Side-chain requirements of a nanobody against a sigma-70 region 4 domain protein

A helical surface that mixes aliphatic and charged side chains poses a problem for any binder: covering the nonpolar groups is favorable, but stripping water from the neighboring charges is costly. The site considered here, on an RNA polymerase sigma-70 region 4 domain-containing protein from Cyanobacteriota, was such a surface, and the binder was a 126-residue nanobody. All structures and effects on binding were computational predictions rather than measurements.

Target sequence: MLPDEVVAVECLKGDLRALLEQLPELQGQVMRMRYGIEDGEPMSLTAIGRHLGISRDRVRNLERDGLANLRRRREAVQAYVAS

Starting nanobody: EVQLVESGGGLVQPGGSLRLSCAASGRAIIWLESAWYRQAPGKGRELVAGIGWLGIVSYADSVKGRFTISRDNAKNTLYLQMNSLRPEDTAVYYCAAFDLFGGLSLLLGYSAILYWGQGTLVTVSS

This is the structural model for those sequences.
């Protein structure tokens, strides 16, 4: 379901595409499928696993690692900003 | 936490120009996903322009080439320069912002915290 606020995230998708390209290849692939960046619909961990030929547990770990990488990159950028 | 205050709205003739400002406090605007929305009477709220923390901008097709979104980090302010205004641009314009991880929740169909301003009215009429 798409509330009015979800229509509002087009630049978020652009930022995510750029950030995900910087991640290890498989992490980026999992994250793009998880959040529906290119194909529209977010995928479940099980569906991603079937698509990539890897276990659901490995997909979960790859997503976790990808999110951790994005958090580090954002925190590094925020630490640079002078208050 | 984050407060947004819009200004710069008013009455303008077709073909005219107007610059909207959105002053932010609480967090540096450079690190937020930020956008302008508008709502015409009797219509739903629509995205006008967005700027991400990487500086990637996007525009609704109806305003491309006429509107420019920008920000001034020193003043912690988001701007919308509106040129070649048309009567169809008449609306209340809102500034909105959210952080990246709040945005991920929205993409999965969950709720997220968005910060909204109070709105500034733009009327384009002869």
């Amino acid at each position: 379901m798409l509330p009015d606020e979800v229509v509002a995230v087009e630049c978020l998708k652009g930022d995510l595409r750029a950030l995900l390209e910087q991640l290890p290849e498989l992490q980026g692939q999992v994250m793009r499928m998880r959040y529906g960046i290119e194909d529209g619909e977010p995928m479940s961990l099980t569906a991603i696993g079937r698509h990539l030929g890897i276990s659901r547990d490995r997909v979960r770990n790859l997503e976790r690692d990808g999110l951790a990488n994005l958090r580090r990159r954002r925190e590094a950028v925020q630490a640079y900003v002078a208050s | 936490e984050v407060q947004l205050v819009e200004s710069g709205g008013g009455l303008v003739q077709p073909g005219g120009s107007l610059r909207l400002s959105c002053a932010a406090s609480g967090r540096a605007i450079i690190w937020l996903e930020s956008a302008w929305y508008r709502q015409a009477p009797g219509k739903g709220r629509e995205l006008v322009a967005g700027i991400g923390w990487l500086g990637i901008v996007s525009y609704a097709d109806s305003v491309k080439g006429r509107f420019t979104i920008s920000r001034d980090n020193a003043k912690n302010t988001l701007y919308l320069q509106m040129n070649s205004l048309r009567p169809e641009d008449t609306a209340v314009y809102y500034c909105a912002a959210f952080d990246l991880f709040g945005g991920l929740s929205l993409l999965l169909g969950y709720s997220a915290i968005l910060y909204w301003g109070q709105g500034t009215l733009v009327t384009v009429s002869s």

Numbering ran sequentially along each chain, without an antibody scheme. Each step altered the best nanobody so far, called the parent, and was judged against it.

The first step was W31→S/F101→E. In CDR1, W31 had rested on target Q78 and hydrogen-bonded through its backbone to R74; in CDR3, F101 had covered target L67, L70 and R71. Predicted affinity improved greatly, and the variant became the parent. S31 kept the backbone bond, while E101 formed a salt bridge with target R71. Charge pairing plausibly helped, although neither substitution was tested alone.

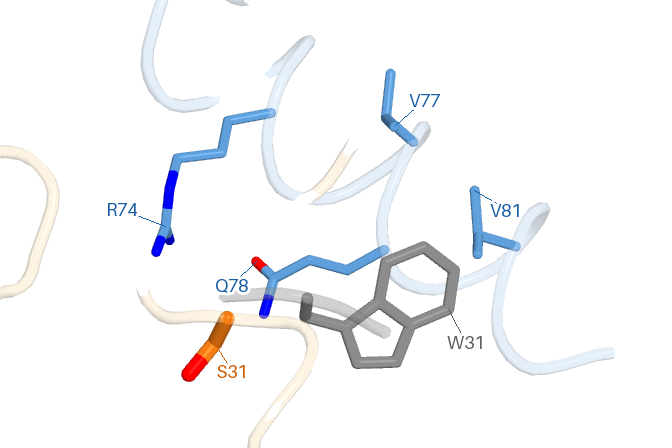
W31→S near target R74, V77, Q78 and V81, with the old side chain gray, the new one orange and target residues blue. Each close-up shows one of several predicted models, with close polar atoms joined by dashes; some don't hold up in repeat predictions, and the text doesn't count them.

L107→M altered a CDR3 leucine nestled among target V9, L12, K13 and Y35. Computed binding was weaker, and leucine was retained. Methionine kept those partners and also reached target L16, suggesting that a branched, less flexible shape mattered more than reach.

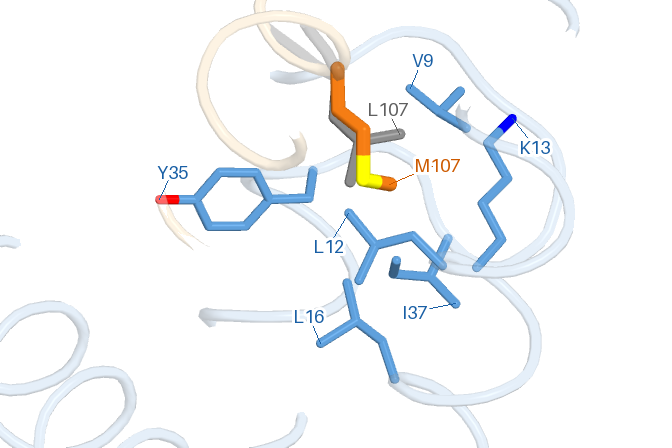
L107→M among target V9, L12, K13, L16 and Y35.

G109→D placed an acid at a CDR3 position with no persistent target contact. The variant was expected to bind more weakly than the parent. Aspartate only grazed target M1, and the contacts did not explain the decline.

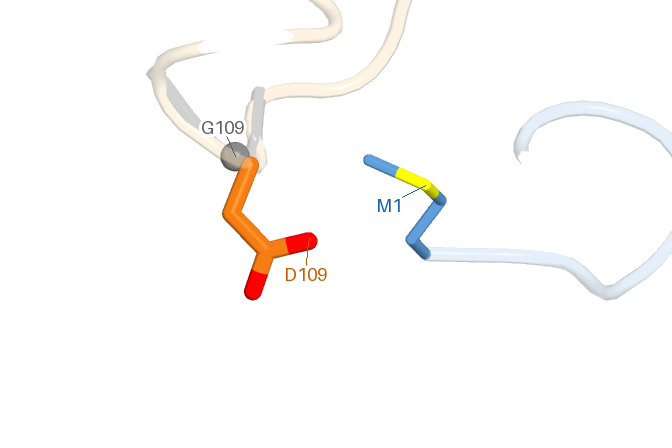
G109→D beside target M1.

I56→S replaced a CDR2 isoleucine lying against target G14. The modelled verdict was impaired binding. Serine hydrogen-bonded to target D15 and binder E101 gained a salt bridge to R74, but binder S31 lost its bond to R74 and W53 its packing on D15. The new polar contacts apparently did not repay these losses and the uncovering of G14.

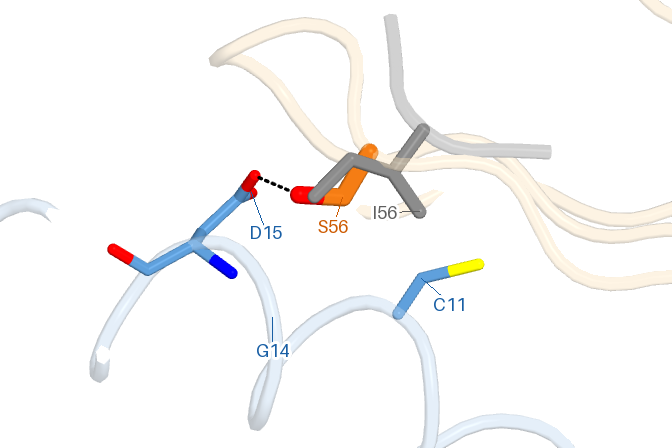
I56→S near target C11, G14 and D15.

S58→G/L114→Q changed a CDR2 serine that brushed target E10 and C11 and a CDR3 leucine that brushed E5. Predicted binding deteriorated. G58 lay marginally against target V7 and C11, and Q114 found no lasting partner. Added flexibility or lost nonpolar surface might have been responsible, but such faint contacts left the cause open.

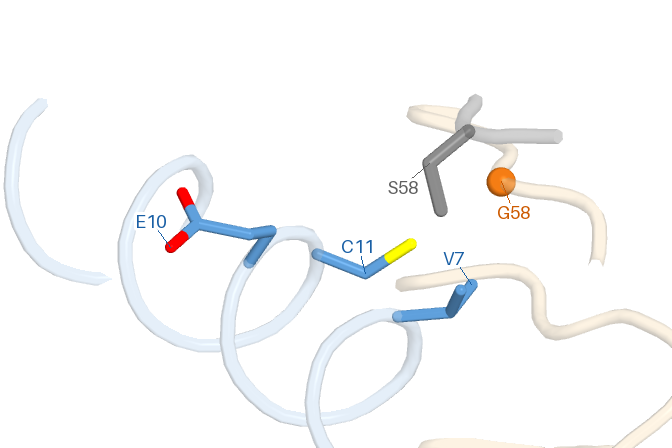
S58→G near target V7, E10 and C11.

I30→S/S31→W replaced an isoleucine resting on target V81 and restored tryptophan where serine had bonded through its backbone to target R74. Predicted affinity improved, and both substitutions were carried forward. S30 hydrogen-bonded to target Q78 and, through its backbone, to R74, while W31 kept its backbone bond and lay across R74, E75 and Q78. Binder R27 also no longer sat near the like-charged R74. A small polar residue beside a broad ring seemed to suit this polar stretch of helix, though the credit belonged to the pair.

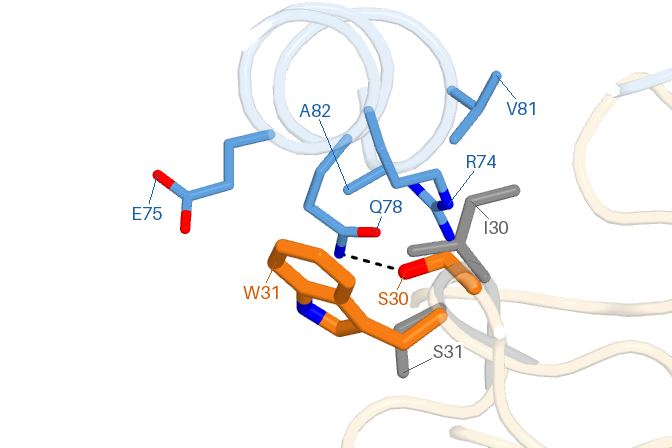
I30→S/S31→W along target R74, E75, Q78 and V81.

F98→V shortened a CDR3 residue that leaned on target V7. Computed binding weakened, and the parent stood. Valine made no sustained target contact, probably because it could not span the distance that the ring had bridged.

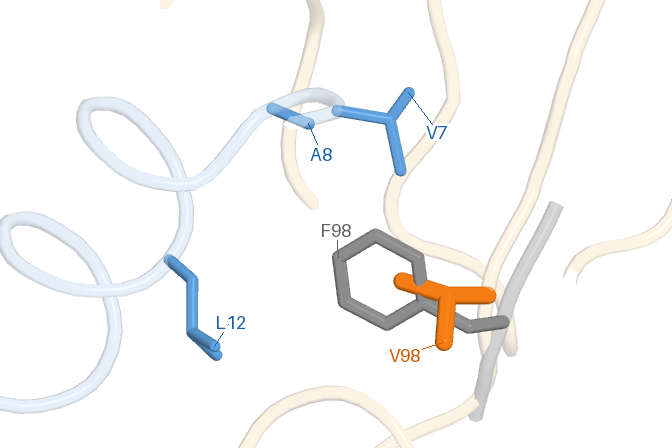
F98→V near target V7, A8 and L12.

L107→F put a ring in place of the leucine contacting target V9, L12, K13 and Y35. The variant was expected to bind far more weakly than the parent. It could not be placed reliably on the target. Together with the methionine result, this suggested a pocket selective for shape as well as hydrophobicity.

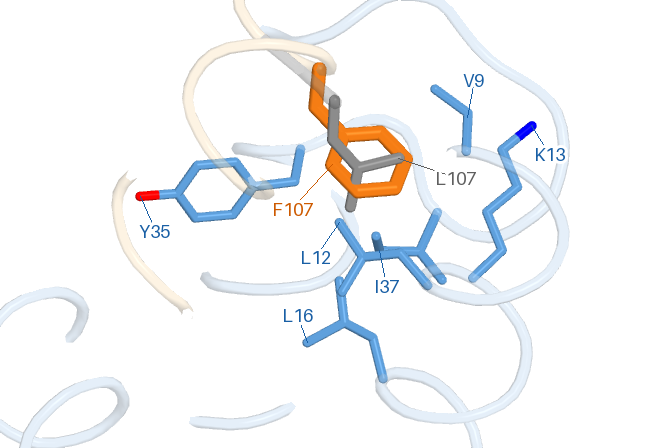
L107→F with target V9, L12, K13 and Y35.

S34→T/G52→Q enlarged a CDR1 serine that skimmed target A8 and a CDR2 glycine that skimmed C11 and D15. The modelled verdict was severe impairment. No dependable complex emerged; crowding was plausible, but could not be assigned to either substitution.

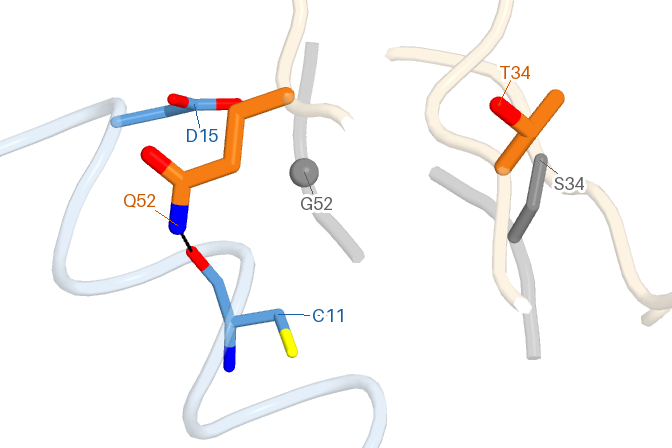
S34→T/G52→Q with target C11 and D15.

W31→S/W53→L removed the CDR1 ring lying over target R74, E75 and Q78 and the CDR2 ring against L12, D15 and R74. Predicted binding deteriorated sharply. S31 retained only Q78, while L53 kept a backbone bond to D15 and touched R74 and Q78. Binder S30 and E33 also lost their hydrogen bonds to the target, so the rings may jointly have supported the surrounding polar contacts.

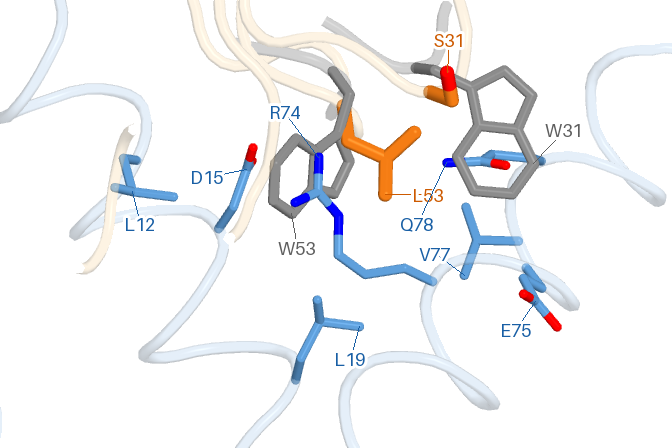
W31→S/W53→L near target L12, D15, R74, E75 and Q78.

I51→V/F98→G trimmed a CDR2 isoleucine at the edge of target A8 and C11 and removed the ring on V7. Predicted affinity declined steeply, with no trustworthy binding geometry. This was consistent with the earlier shortening of F98, although V51 might have contributed.

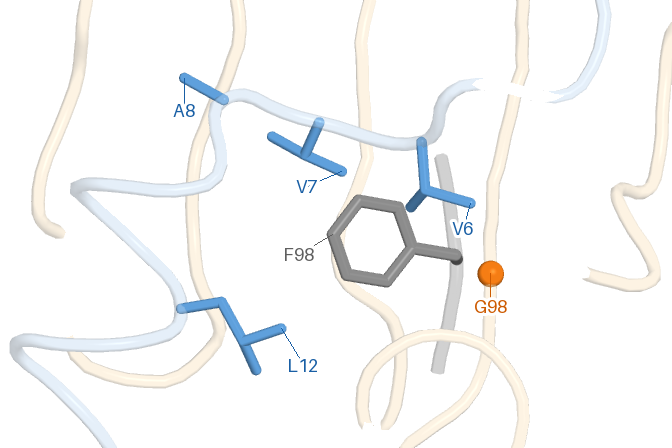
F98→G with target V6, V7, A8 and L12.

W31→E/I51→D introduced acids where tryptophan had covered target R74, E75 and Q78 and isoleucine had grazed A8 and C11. Computed binding was much weaker, and the arrangement of the complex was uncertain. Losing the ring and charging a position that usually faces the nanobody core were both possible causes.

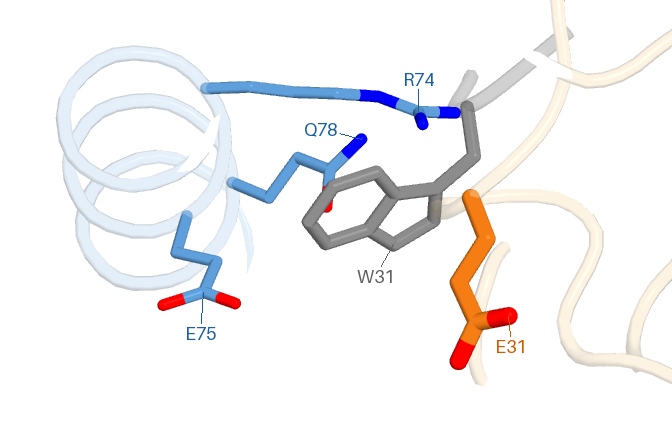
W31→E with target R74, E75 and Q78.

L108→W enlarged a CDR3 leucine seated on target R34 and Y35. The variant was expected to bind far more weakly than the parent. Yet tryptophan kept those partners, reached target P42 and M43, and hydrogen-bonded to the backbone of R34. These richer contacts did not account for the result.

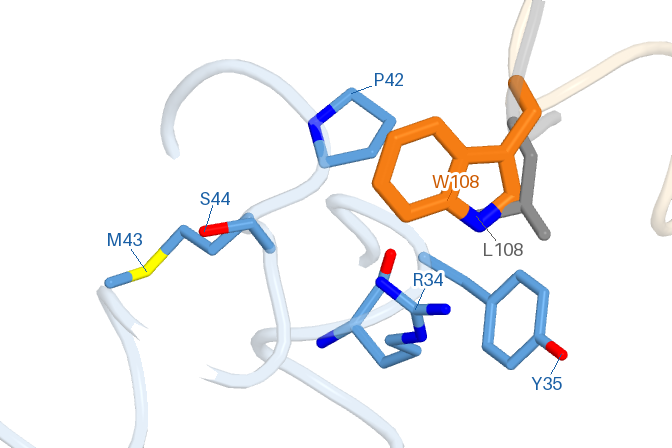
L108→W near target R34, Y35, P42 and M43.

L100→N/G103→A changed CDR3 where leucine had met target L70 and glycine had lightly touched L12. The modelled verdict was a large impairment, without a credible placement on the target. An amide may have suited the nonpolar patch poorly, or alanine may have strained the loop.

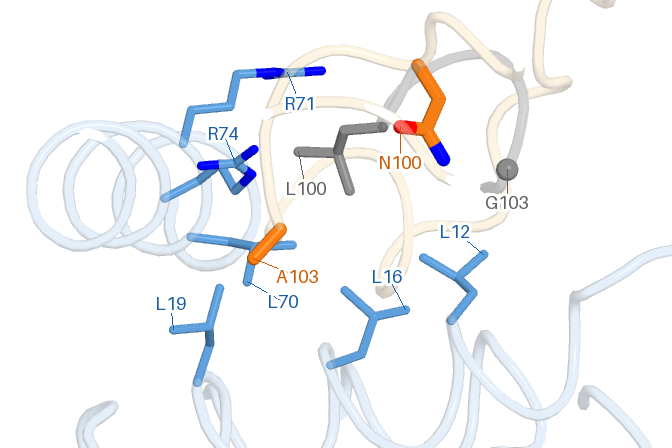
L100→N/G103→A laid onto the parent's pose, near target L12, L16, L70 and R71.

L32→Y replaced a CDR1 leucine in marginal contact with target R74. Predicted binding improved, and the variant became the parent. Tyrosine itself still only grazed R74, but binder L47, F98 and L104 gained packing against target A8, L12 and L70, respectively. The benefit was therefore probably indirect, perhaps through the seating of the loops.

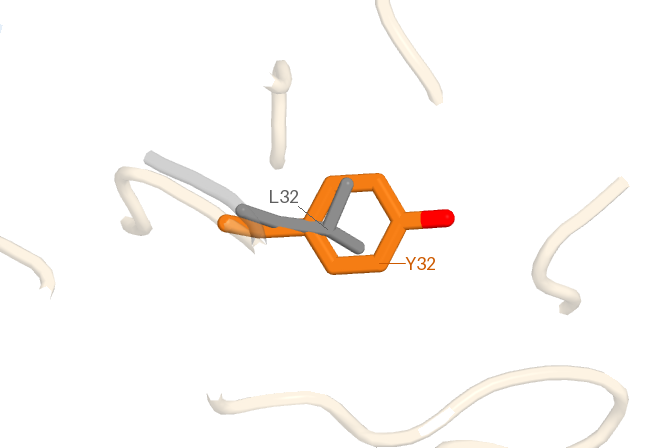
L32→Y, with no target residue near enough to be drawn.

F98→R/L114→V changed the ring against target V7 and L12 and a leucine that now also rested on V7. Predicted affinity fell greatly. R98 only skimmed target A8 and L12, V114 had no stable partner, and binder L54 lost its backbone bond to target D15. A charged residue and a shorter one presumably covered this aliphatic patch poorly.

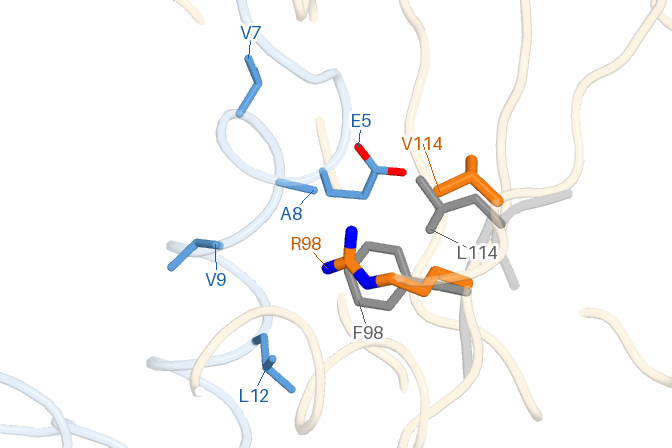
F98→R/L114→V near target E5, V7, A8 and L12.

Y32→H/G50→K altered the tyrosine bordering target R74 and a CDR2 glycine bordering A8 and C11. Computed binding was far weaker, and no reliable complex was obtained. Lysine may have lacked room, though its effect could not be separated from the loss of tyrosine.

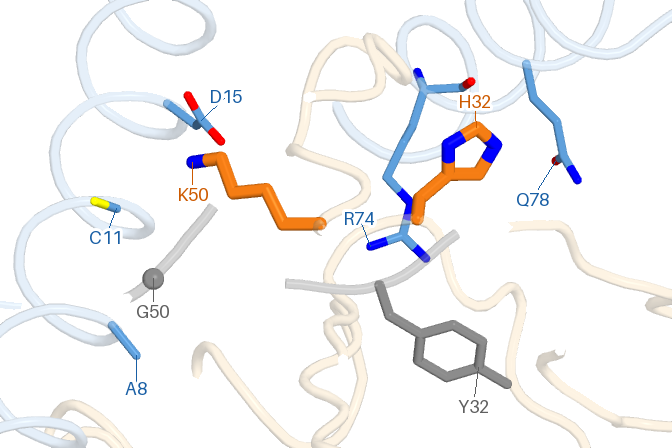
Y32→H/G50→K with target A8, C11, D15 and R74.

G52→F/E101→Y put rings in place of the glycine beside target C11 and D15 and the glutamate paired with R71. The variant was expected to bind much more weakly than the parent, and its position was unresolved. Tyrosine could not preserve a salt bridge, and phenylalanine may have crowded the helix.

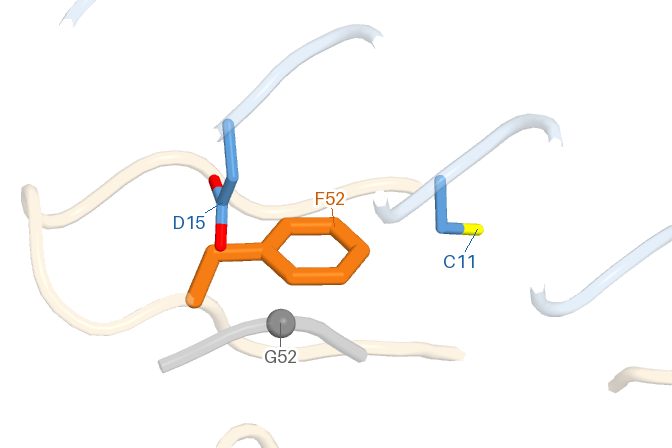
G52→F with target C11 and D15.

G52→R changed only that glycine, which lightly touched target C11 and D15. The modelled verdict was severe impairment, again without a convincing complex. Because glutamine and phenylalanine had accompanied similar losses, lack of space or a backbone need for glycine seemed likelier than charge alone.

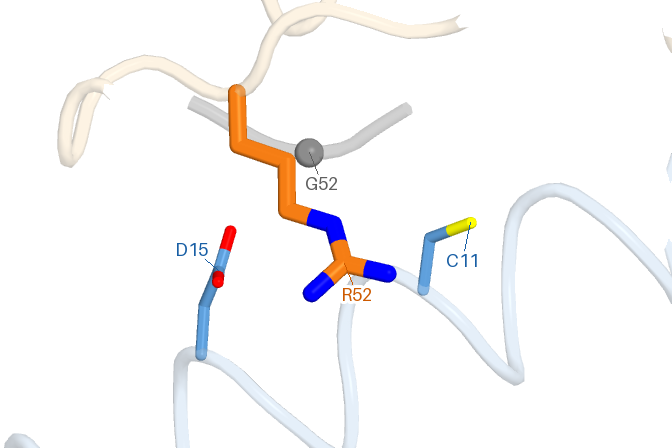
G52→R with target C11 and D15.

The best design overall was thus the parent established by L32→Y. It differed from the start by I30→S/L32→Y/F101→E, had a confidently modelled interface, and was predicted to bind far better than the starting nanobody.

Final sequence: EVQLVESGGGLVQPGGSLRLSCAASGRAISWYESAWYRQAPGKGRELVAGIGWLGIVSYADSVKGRFTISRDNAKNTLYLQMNSLRPEDTAVYYCAAFDLEGGLSLLLGYSAILYWGQGTLVTVSS

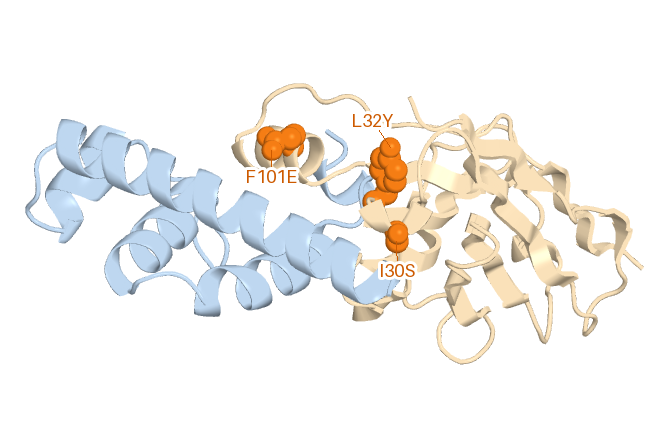
The whole final complex, with the target pale blue, the binder pale orange and side chains differing from the start as orange spheres.

Taken together, the predictions favored a binder that met each part of the site with matching chemistry. Along the polar stretch from target R71 to Q78, they favored an acid at binder position 101, a small hydrogen-bonding residue at 30 and tryptophan at 31, each introduced as part of a pair. Binder W53 bridged target L12, D15 and R74, and tyrosine was preferred to leucine at 32 despite scant direct contact. The nonpolar surface called for phenylalanine at binder 98 against target V7 and L12, isoleucine at 56 over G14, and leucines at 100, 107 and 108 against L70, L12 and Y35.

The predictions disfavored replacing binder G52 with a bulky residue, shortening F98, exchanging I56 for serine, placing an acid at 109, or substituting longer or larger side chains for L107 and L108. Close fit appeared to matter more on this target than additional contacts.